Reading nanobody mutations against a Streptomyces STAS domain

The target is a STAS domain-containing protein from Streptomyces.

Target sequence: MTVTGPAQYHLLSLPDGSCETVSCLASVIRCRATVPTVIVDVTAVQRLSIDALAVLVRKAMRLHAADGQLLLAGPCPAVRKVIERTGTGPLLPVFTDSTAALRALAEDGRVWHHVELPAGRSALFAEPPPPEL

Starting nanobody, numbered sequentially along the chain: EVQLVESGGRLVRTGGSLRLSCAASGFTDPINFMGWFRQAPGKEREVVAAISRSLAFIWHADSVKGRFTISRDNAKNTVYLQMNSLKPEDTAVYYCAAIGKPPRRYRARFYWGQGTQVTVSS

Backbone model:
């Protein structure tokens, strides 16, 4: 197994599933993310409206166009159900937690490094500590 | 071989209508998600509309709501974009996108068409 260069990801937490909050996160990713792979921790999200889901799907499609991905960590049963019923799982892959998401990324044999978002106003979105493998 | 082939792009007058089609072939599994993107000269590629296989998720960008309608025929693996009340701002290359079953759990595999040009004149 050969390391050919660092693979990098950003990690963000959503405080809730409102369309306003999800839209703000999507804007932060567009304006501040330096790499196209993002893990979004949704453990605090109790509900996700269809409008908020559409924002996530649009961001995921844009990340994939840049050869990246958006991974969801820690969705509750209600959020999992919305993703299942809408068929959006292929764009919004779901993991038990950020450790599981990172483990799945690492299956390609690369070492994945957490990268902090550039300095700016991200007080709405915590950058939780990266998971340990 | 997996292919996406767009068709239907052409020159139309402002206020006109156009229907784009995108036929997908060579997929071994059902296509769960399809969509349309567009790119105007000097601008970033943007998502226009998206649709899931179950039809439980259908989405249109605000700039085209009420004018464009995405639909799909699962038996033909074909996605359509009906475009009405066309404006010069809709001039772009329109790309079809499809998401196949990923070889790995997290890595969705996007397939893109070659694009079809839509030009809306005054």
């Amino acid at each position: 197994m050969t390391v050919t260069g660092p693979a990098q990801y950003h990690l963000l937490s959503l405080p809730d599933g409102s369309c306003e909050t999800v839209s703000c996160l999507a804007s932060v990713i567009r304006c501040r993310a330096t790499v196209p792979t993002v893990i979004v921790d949704v453990t605090a999200v109790q509900r996700l409206s269809i409008d908020a889901l559409a924002v996530l799907v649009r961001k995921a499609m844009r990340l994939h166009a840049a050869d990246g991905q958006l991974l969801l960590a820690g969705p509750c049963p209600a959020v999992r159900k919305v993703i299942e019923r809408t068929g959006t799982g292929p764009l919004l892959p779901v993991f038990t937690d950020s450790t599981a998401a990172l483990r799945a990324l690492a299956e390609d044999g690369r070492v994945w490094h957490h990268v902090e978002l550039p300095a700016g106003r991200s007080a709405l979105f915590a950058e939780p500590p990266p998971p340990e493998l | 071989e997996v292919q996406l082939v767009e068709s239907g792009g052409r020159l139309v007058r402002t206020g006109g209508s156009l229907r784009l089609s995108c036929a997908a072939s060579g997929f071994t599994d059902p296509i769960n998600f399809m969509g349309w993107f567009r790119q105007a000269p000097g601008k970033e590629r943007e998502v226009v509309a998206a649709i899931s296989r179950s039809l439980a998720f259908i989405w249109h960008a605000d700039s085209v709501k009420g004018r464009f309608t995405i639909s799909r025929d699962n038996a033909k693996n074909t996605v359509y974009l009906q475009m009405n009340s066309l404006k010069p701002e809709d001039t772009a290359v329109y790309y079809c996108a499809a998401i196949g079953k990923p070889p790995r759990r997290y890595r969705a595999r996007f397939y893109w068409g070659q694009g079809t040009q839509v030009t809306v004149s005054s």

Every structure and binding outcome here comes from computation, not measurement.

Q: The binder's F57, in CDR2, rests against target L53, A54, V57, T86 and T88. What does F57P do?

A: Predicted binding is greatly reduced, and no reliable bound arrangement emerges. Proline probably cannot cover this largely nonpolar patch as the aromatic ring does, and it may also distort the backbone.

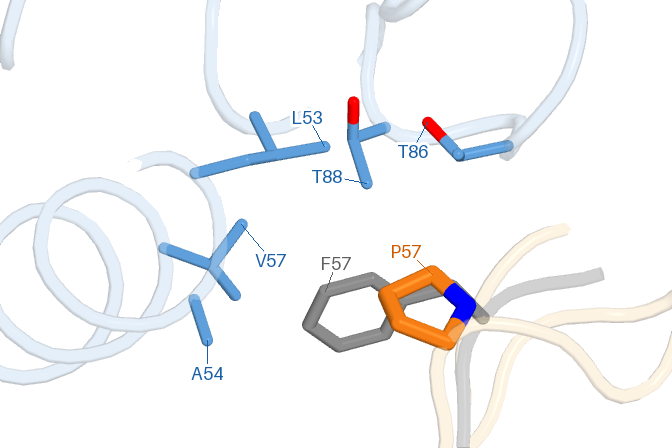
F57P beside target L53, A54, V57, T86 and T88, with the old side chain gray, the new one orange and target residues blue. Dashes in these pictures mark polar contacts in a single prediction; the text follows the consensus of the predictions, so the two can differ.

Q: In CDR3, the binder's R104 only grazes target E107 and D108. How does R104H fare?

A: Predicted binding is essentially unchanged. Histidine makes no lasting contact, so the arginine's brush with these acidic residues seems to contribute little.

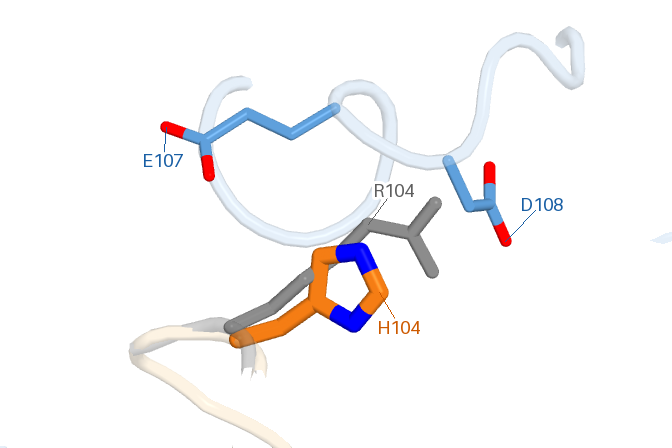
R104H near target E107 and D108.

Q: The binder's R105 hydrogen-bonds to the backbone of target V94 and leans on F95. What about R105I?

A: This mutant leaves predicted binding about level. Isoleucine keeps neither contact, suggesting that both are dispensable.

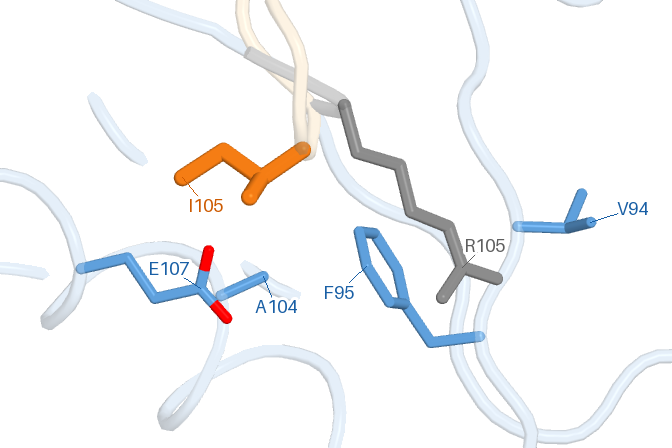
R105I near target V94, F95, A104 and E107.

Q: The binder's F33, in CDR1, touches target V57, M61, T88 and L91, while its W59, in CDR2, touches target A54 and R58. What follows from F33I with W59F?

A: There is no real change in predicted binding. The smaller side chains retain target T88, L91 and R58, and binder R107 gains a salt bridge to target D67. Gains may offset losses.

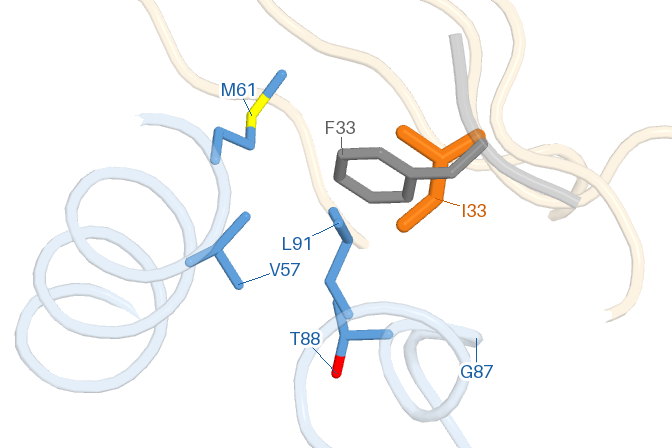
F33I among target V57, M61, G87, T88 and L91.

Q: The binder's S52, in CDR2, hydrogen-bonds to the backbone of target T86. What happens with S52R?

A: Predicted binding falls sharply, leaving no convincing placement for the nanobody. A long, charged side chain probably cannot fit so close to the target's backbone.

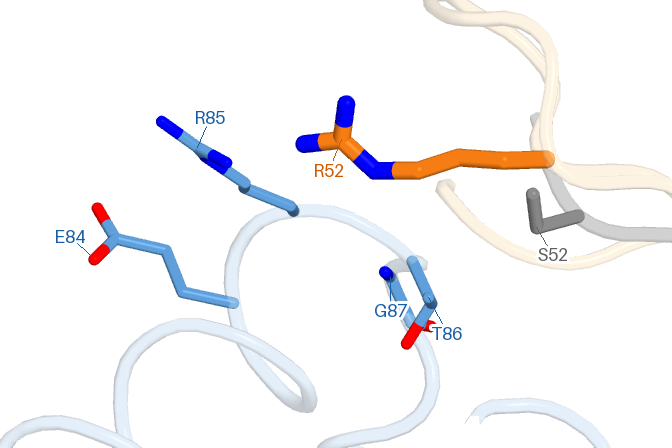
S52R beside target E84, R85, T86 and G87.

Q: The binder's I58, also in CDR2, has no lasting target contact. What is the effect of I58S?

A: Predicted binding stays about the same, and the starting design remains the running best. Serine is equally uninvolved, which likely explains the tolerance.

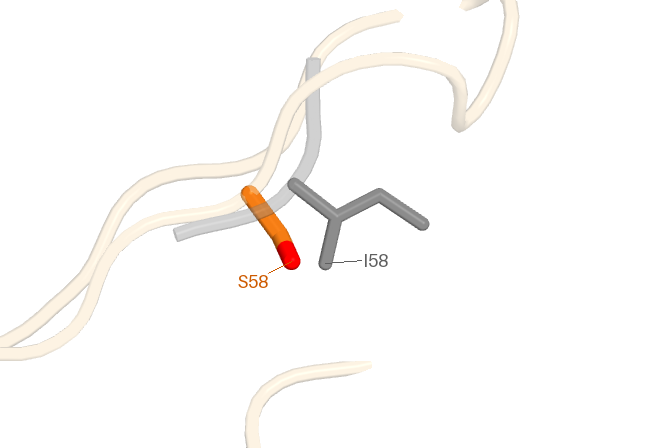
I58S, with no target residue close enough to draw.

Q: Beside binder S52 and its bond to target T86, binder S54 skims target R85 and T86. How do S52T and S54N fare together?

A: Predicted binding is improved, and both mutations enter the running best. Threonine keeps the backbone bond and adds packing against target T86 and G87, plausibly through its extra methyl group. Asparagine hydrogen-bonds to the backbone of target R85. Either or both could be responsible.

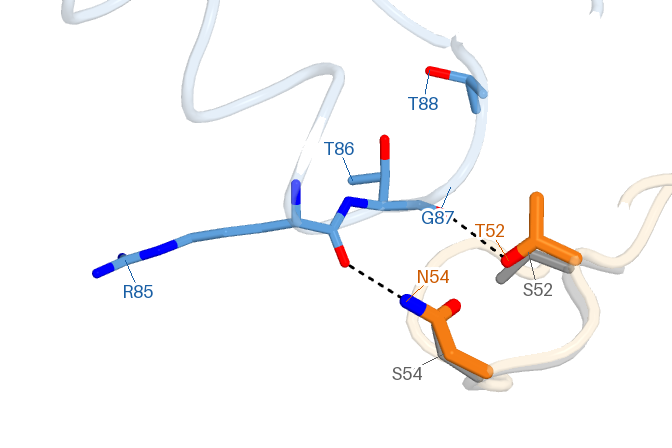
S52T and S54N beside target R85, T86, G87 and T88.

Q: Binder F33 now touches target V57, M61 and L91, and binder N54 bonds to target R85. What do F33M and N54Y bring?

A: They greatly reduce predicted binding. Methionine loses target V57, while tyrosine trades the backbone bond for contact with target G87. That lost bond may matter, but the pair hides each mutation's share.

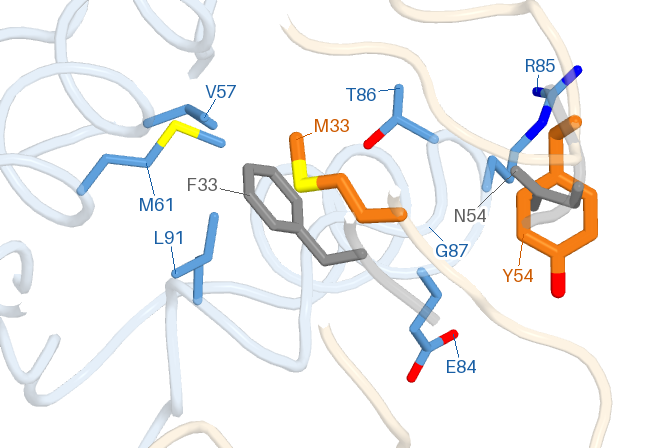
F33M and N54Y with target residues including V57, M61, R85, G87 and L91.

Q: The binder's I99, in CDR3, lies against target P90 and L91. What does I99T do?

A: Predicted binding is reduced. Threonine scarcely reaches either residue, and is probably too small and polar for this hydrophobic spot.

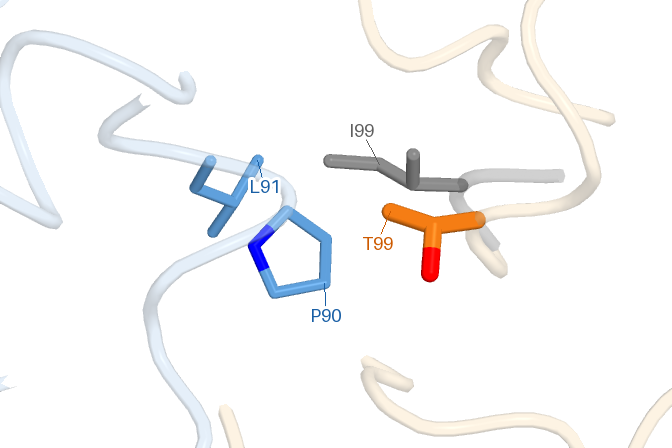
I99T beside target P90 and L91.

Q: Binder A56 touches target T86, and binder F57 covers target L53, A54, V57 and T88. What about A56S with F57M?

A: The result is a large drop in predicted binding. Serine bonds to the backbone of target T86 and methionine still spans the ring's patch, but binder T52 loses its hydrogen bond and packing. The new contacts may come at this neighbour's expense.

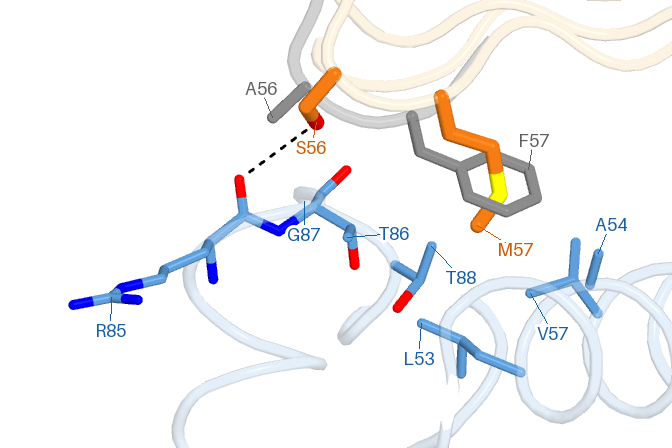
A56S and F57M with target residues including L53, A54, V57, T86 and T88.

Q: Binder F57 covers that same patch, while binder R107, in CDR3, currently has no stable partner. How does a mutant with F57A and R107S behave?

A: Its predicted binding is much reduced. Alanine loses the patch, serine just brushes target E107, the nanobody shifts, and binder T52 lets go of target T86. Removing the ring is the likelier cause, given F57P, though it is not isolated here.

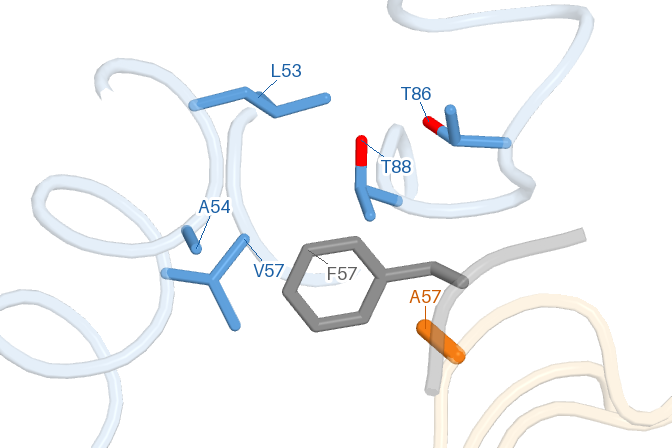
F57A beside target L53, A54, V57, T86 and T88.

Q: Binder I99 contacts target P90 and L91, and binder R105 now only skims target E107. What comes of I99Y with R105F?

A: Predicted binding goes down. Tyrosine touches target P90 and bonds to its backbone but gives up L91, while phenylalanine finds no steady partner. The hydrogen bond may be a poor exchange for nonpolar packing.

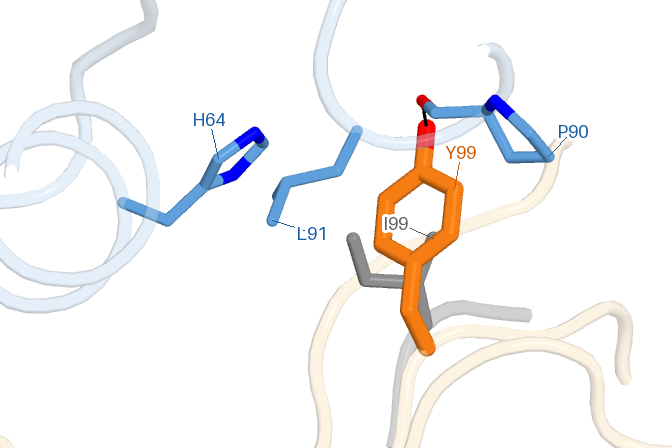
I99Y near target H64, P90 and L91.

Q: The binder's G100, in CDR3, makes no persistent target contact. What does G100V do?

A: It improves predicted binding and joins the running best. Valine makes no persistent contact either, so direct packing does not explain the gain. Elsewhere, binder K101 meets target P90 and binder R107 bonds to the backbone of target G68, although contacts with target M61 are lost. Replacing flexible glycine may favor a useful loop shape.

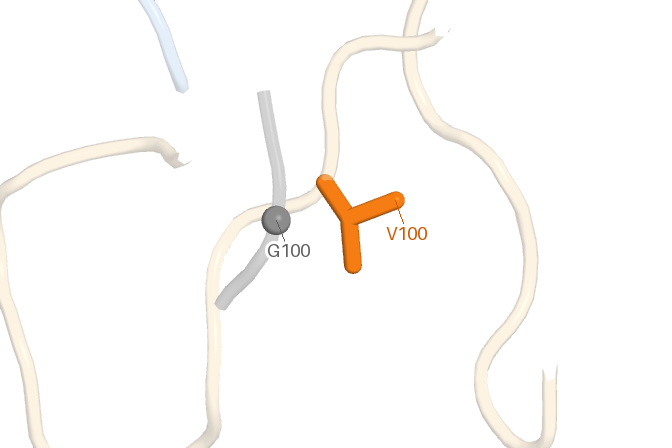
G100V, with no target residue near enough to show.

Q: Binder F33 now lies against target V57, T88 and L91, and its CDR1 neighbour M34 has no regular target contact. What happens with F33I and M34F?

A: Predicted binding is improved, making this mutant the running best. Isoleucine keeps only target L91, and phenylalanine stays off the interface. Binder F37 and A50 regain target M61, and binder T52 reaches target T88. The pair may adjust how the nanobody sits, but neither mutation can be credited alone.

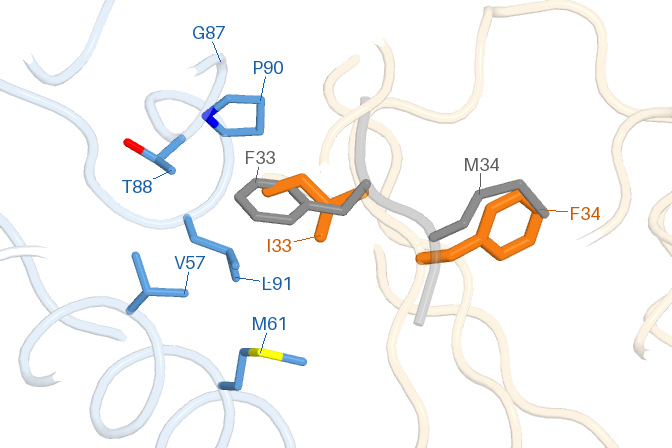
F33I and M34F with target residues including V57, M61, T88 and L91.

Q: In CDR2, binder A50 touches target M61, while binder T52 bonds to target T86 and nestles against T86, G87 and T88. How do A50M and T52F fare?

A: Predicted binding drops steeply. Methionine adds target V57, which binder F57 loses, and the new phenylalanine touches target G87 and T88 without the backbone bond. Crowding and the missing hydroxyl are both plausible causes.

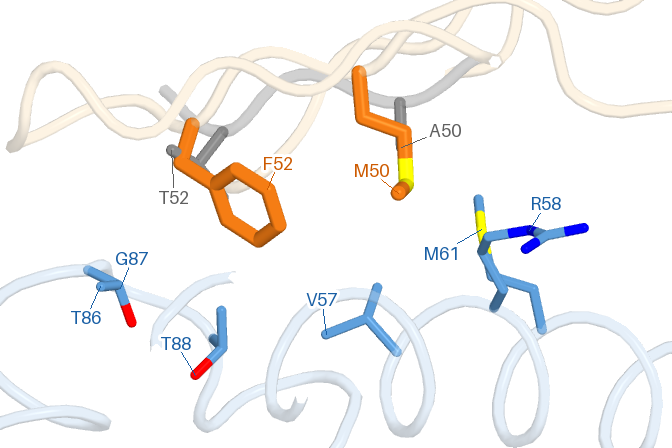
A50M and T52F with target V57, R58, M61, T86, G87 and T88.

Q: The binder's A108, in CDR3, sits against target P90. What is the effect of A108F?

A: A large reduction in predicted binding follows. The ring reaches target G89, P90 and P93, but binder K101 loses target P90, and binder R107 loses its links to target D67 and G68. The added bulk seems to displace the surrounding loop.

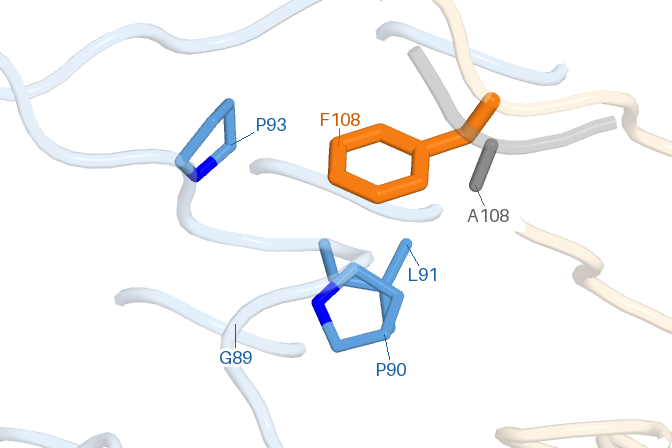
A108F beside target G89, P90, L91 and P93.

Q: Binder Y106 hydrogen-bonds to target Q69 and contacts L71, P93, F95 and A104. Binder R107 forms a salt bridge with target D67, bonds to the G68 backbone and touches Q69. What do Y106N and R107Y do?

A: Together they reduce predicted binding. Asparagine merely grazes target P93, and the new tyrosine lies against target Q69 and L71 without arginine's polar links. Moving the ring one position along apparently does not replace what is lost.

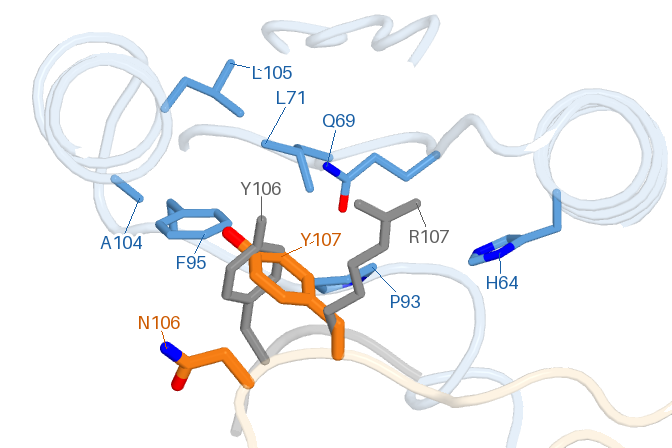
Y106N and R107Y with target residues including Q69, L71, P93, F95 and A104.

Q: Binder F57 contacts target L53, A54, V57, T86 and T88, and binder I99 touches target L91. What about F57R with I99V?

A: Predicted binding is reduced. Valine still reaches target L91, but arginine makes no sustained contact. Its charge probably suits the patch poorly, although valine may share the cost.

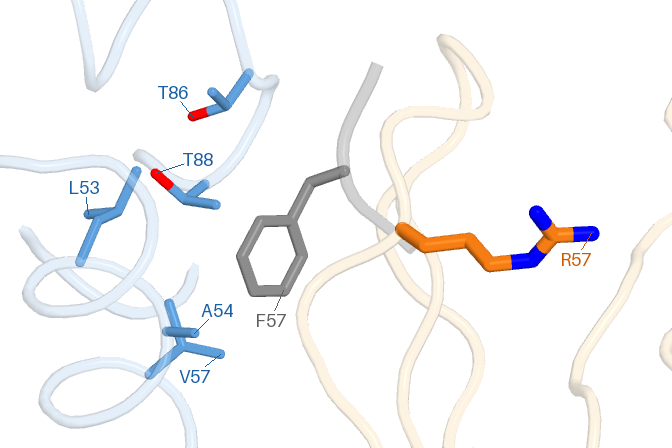
F57R beside target L53, A54, V57, T86 and T88.

The best design overall carries F33I, M34F, S52T, S54N and G100V. Its interface is modelled with confidence, and its predicted binding is greatly improved over the start.

Final sequence: EVQLVESGGRLVRTGGSLRLSCAASGFTDPINIFGWFRQAPGKEREVVAAITRNLAFIWHADSVKGRFTISRDNAKNTVYLQMNSLKPEDTAVYYCAAIVKPPRRYRARFYWGQGTQVTVSS

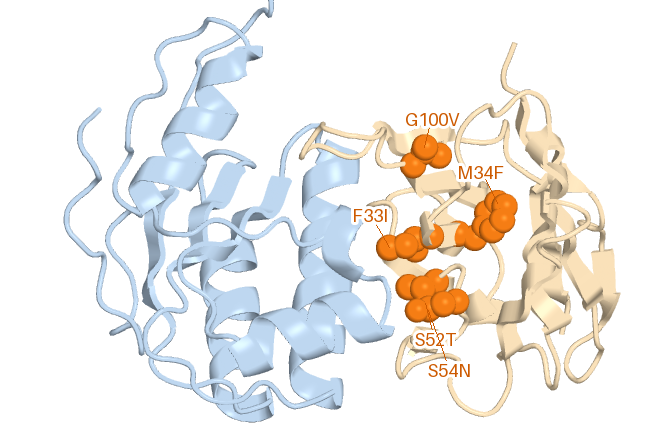
The final complex, with the target pale blue, the binder pale orange and side chains that differ from the start as orange spheres.

Against this target, the predictions favor phenylalanine at binder position 57, covering target L53, A54 and V57. Nearby, they favor compact polar residues, binder T52 and N54, bonding to the backbone of target T86 and R85. Target M61 is met by the binder's nonpolar F37, V47 and A50, and target L91 by its I33, I99 and F110. In CDR3, the preferred design places aromatic Y106 against target L71, P93 and F95, and positive R107 beside target D67. Binder V100 appears to help indirectly, as F34 may when paired with I33.

Binder positions 58, 104 and 105 tolerate the single mutations tried. The predictions disfavor replacing the ring at 57, adding bulk at 52 or 108, and putting a small polar residue at 99. They also warn against gaining contacts at one position while its neighbours lose theirs.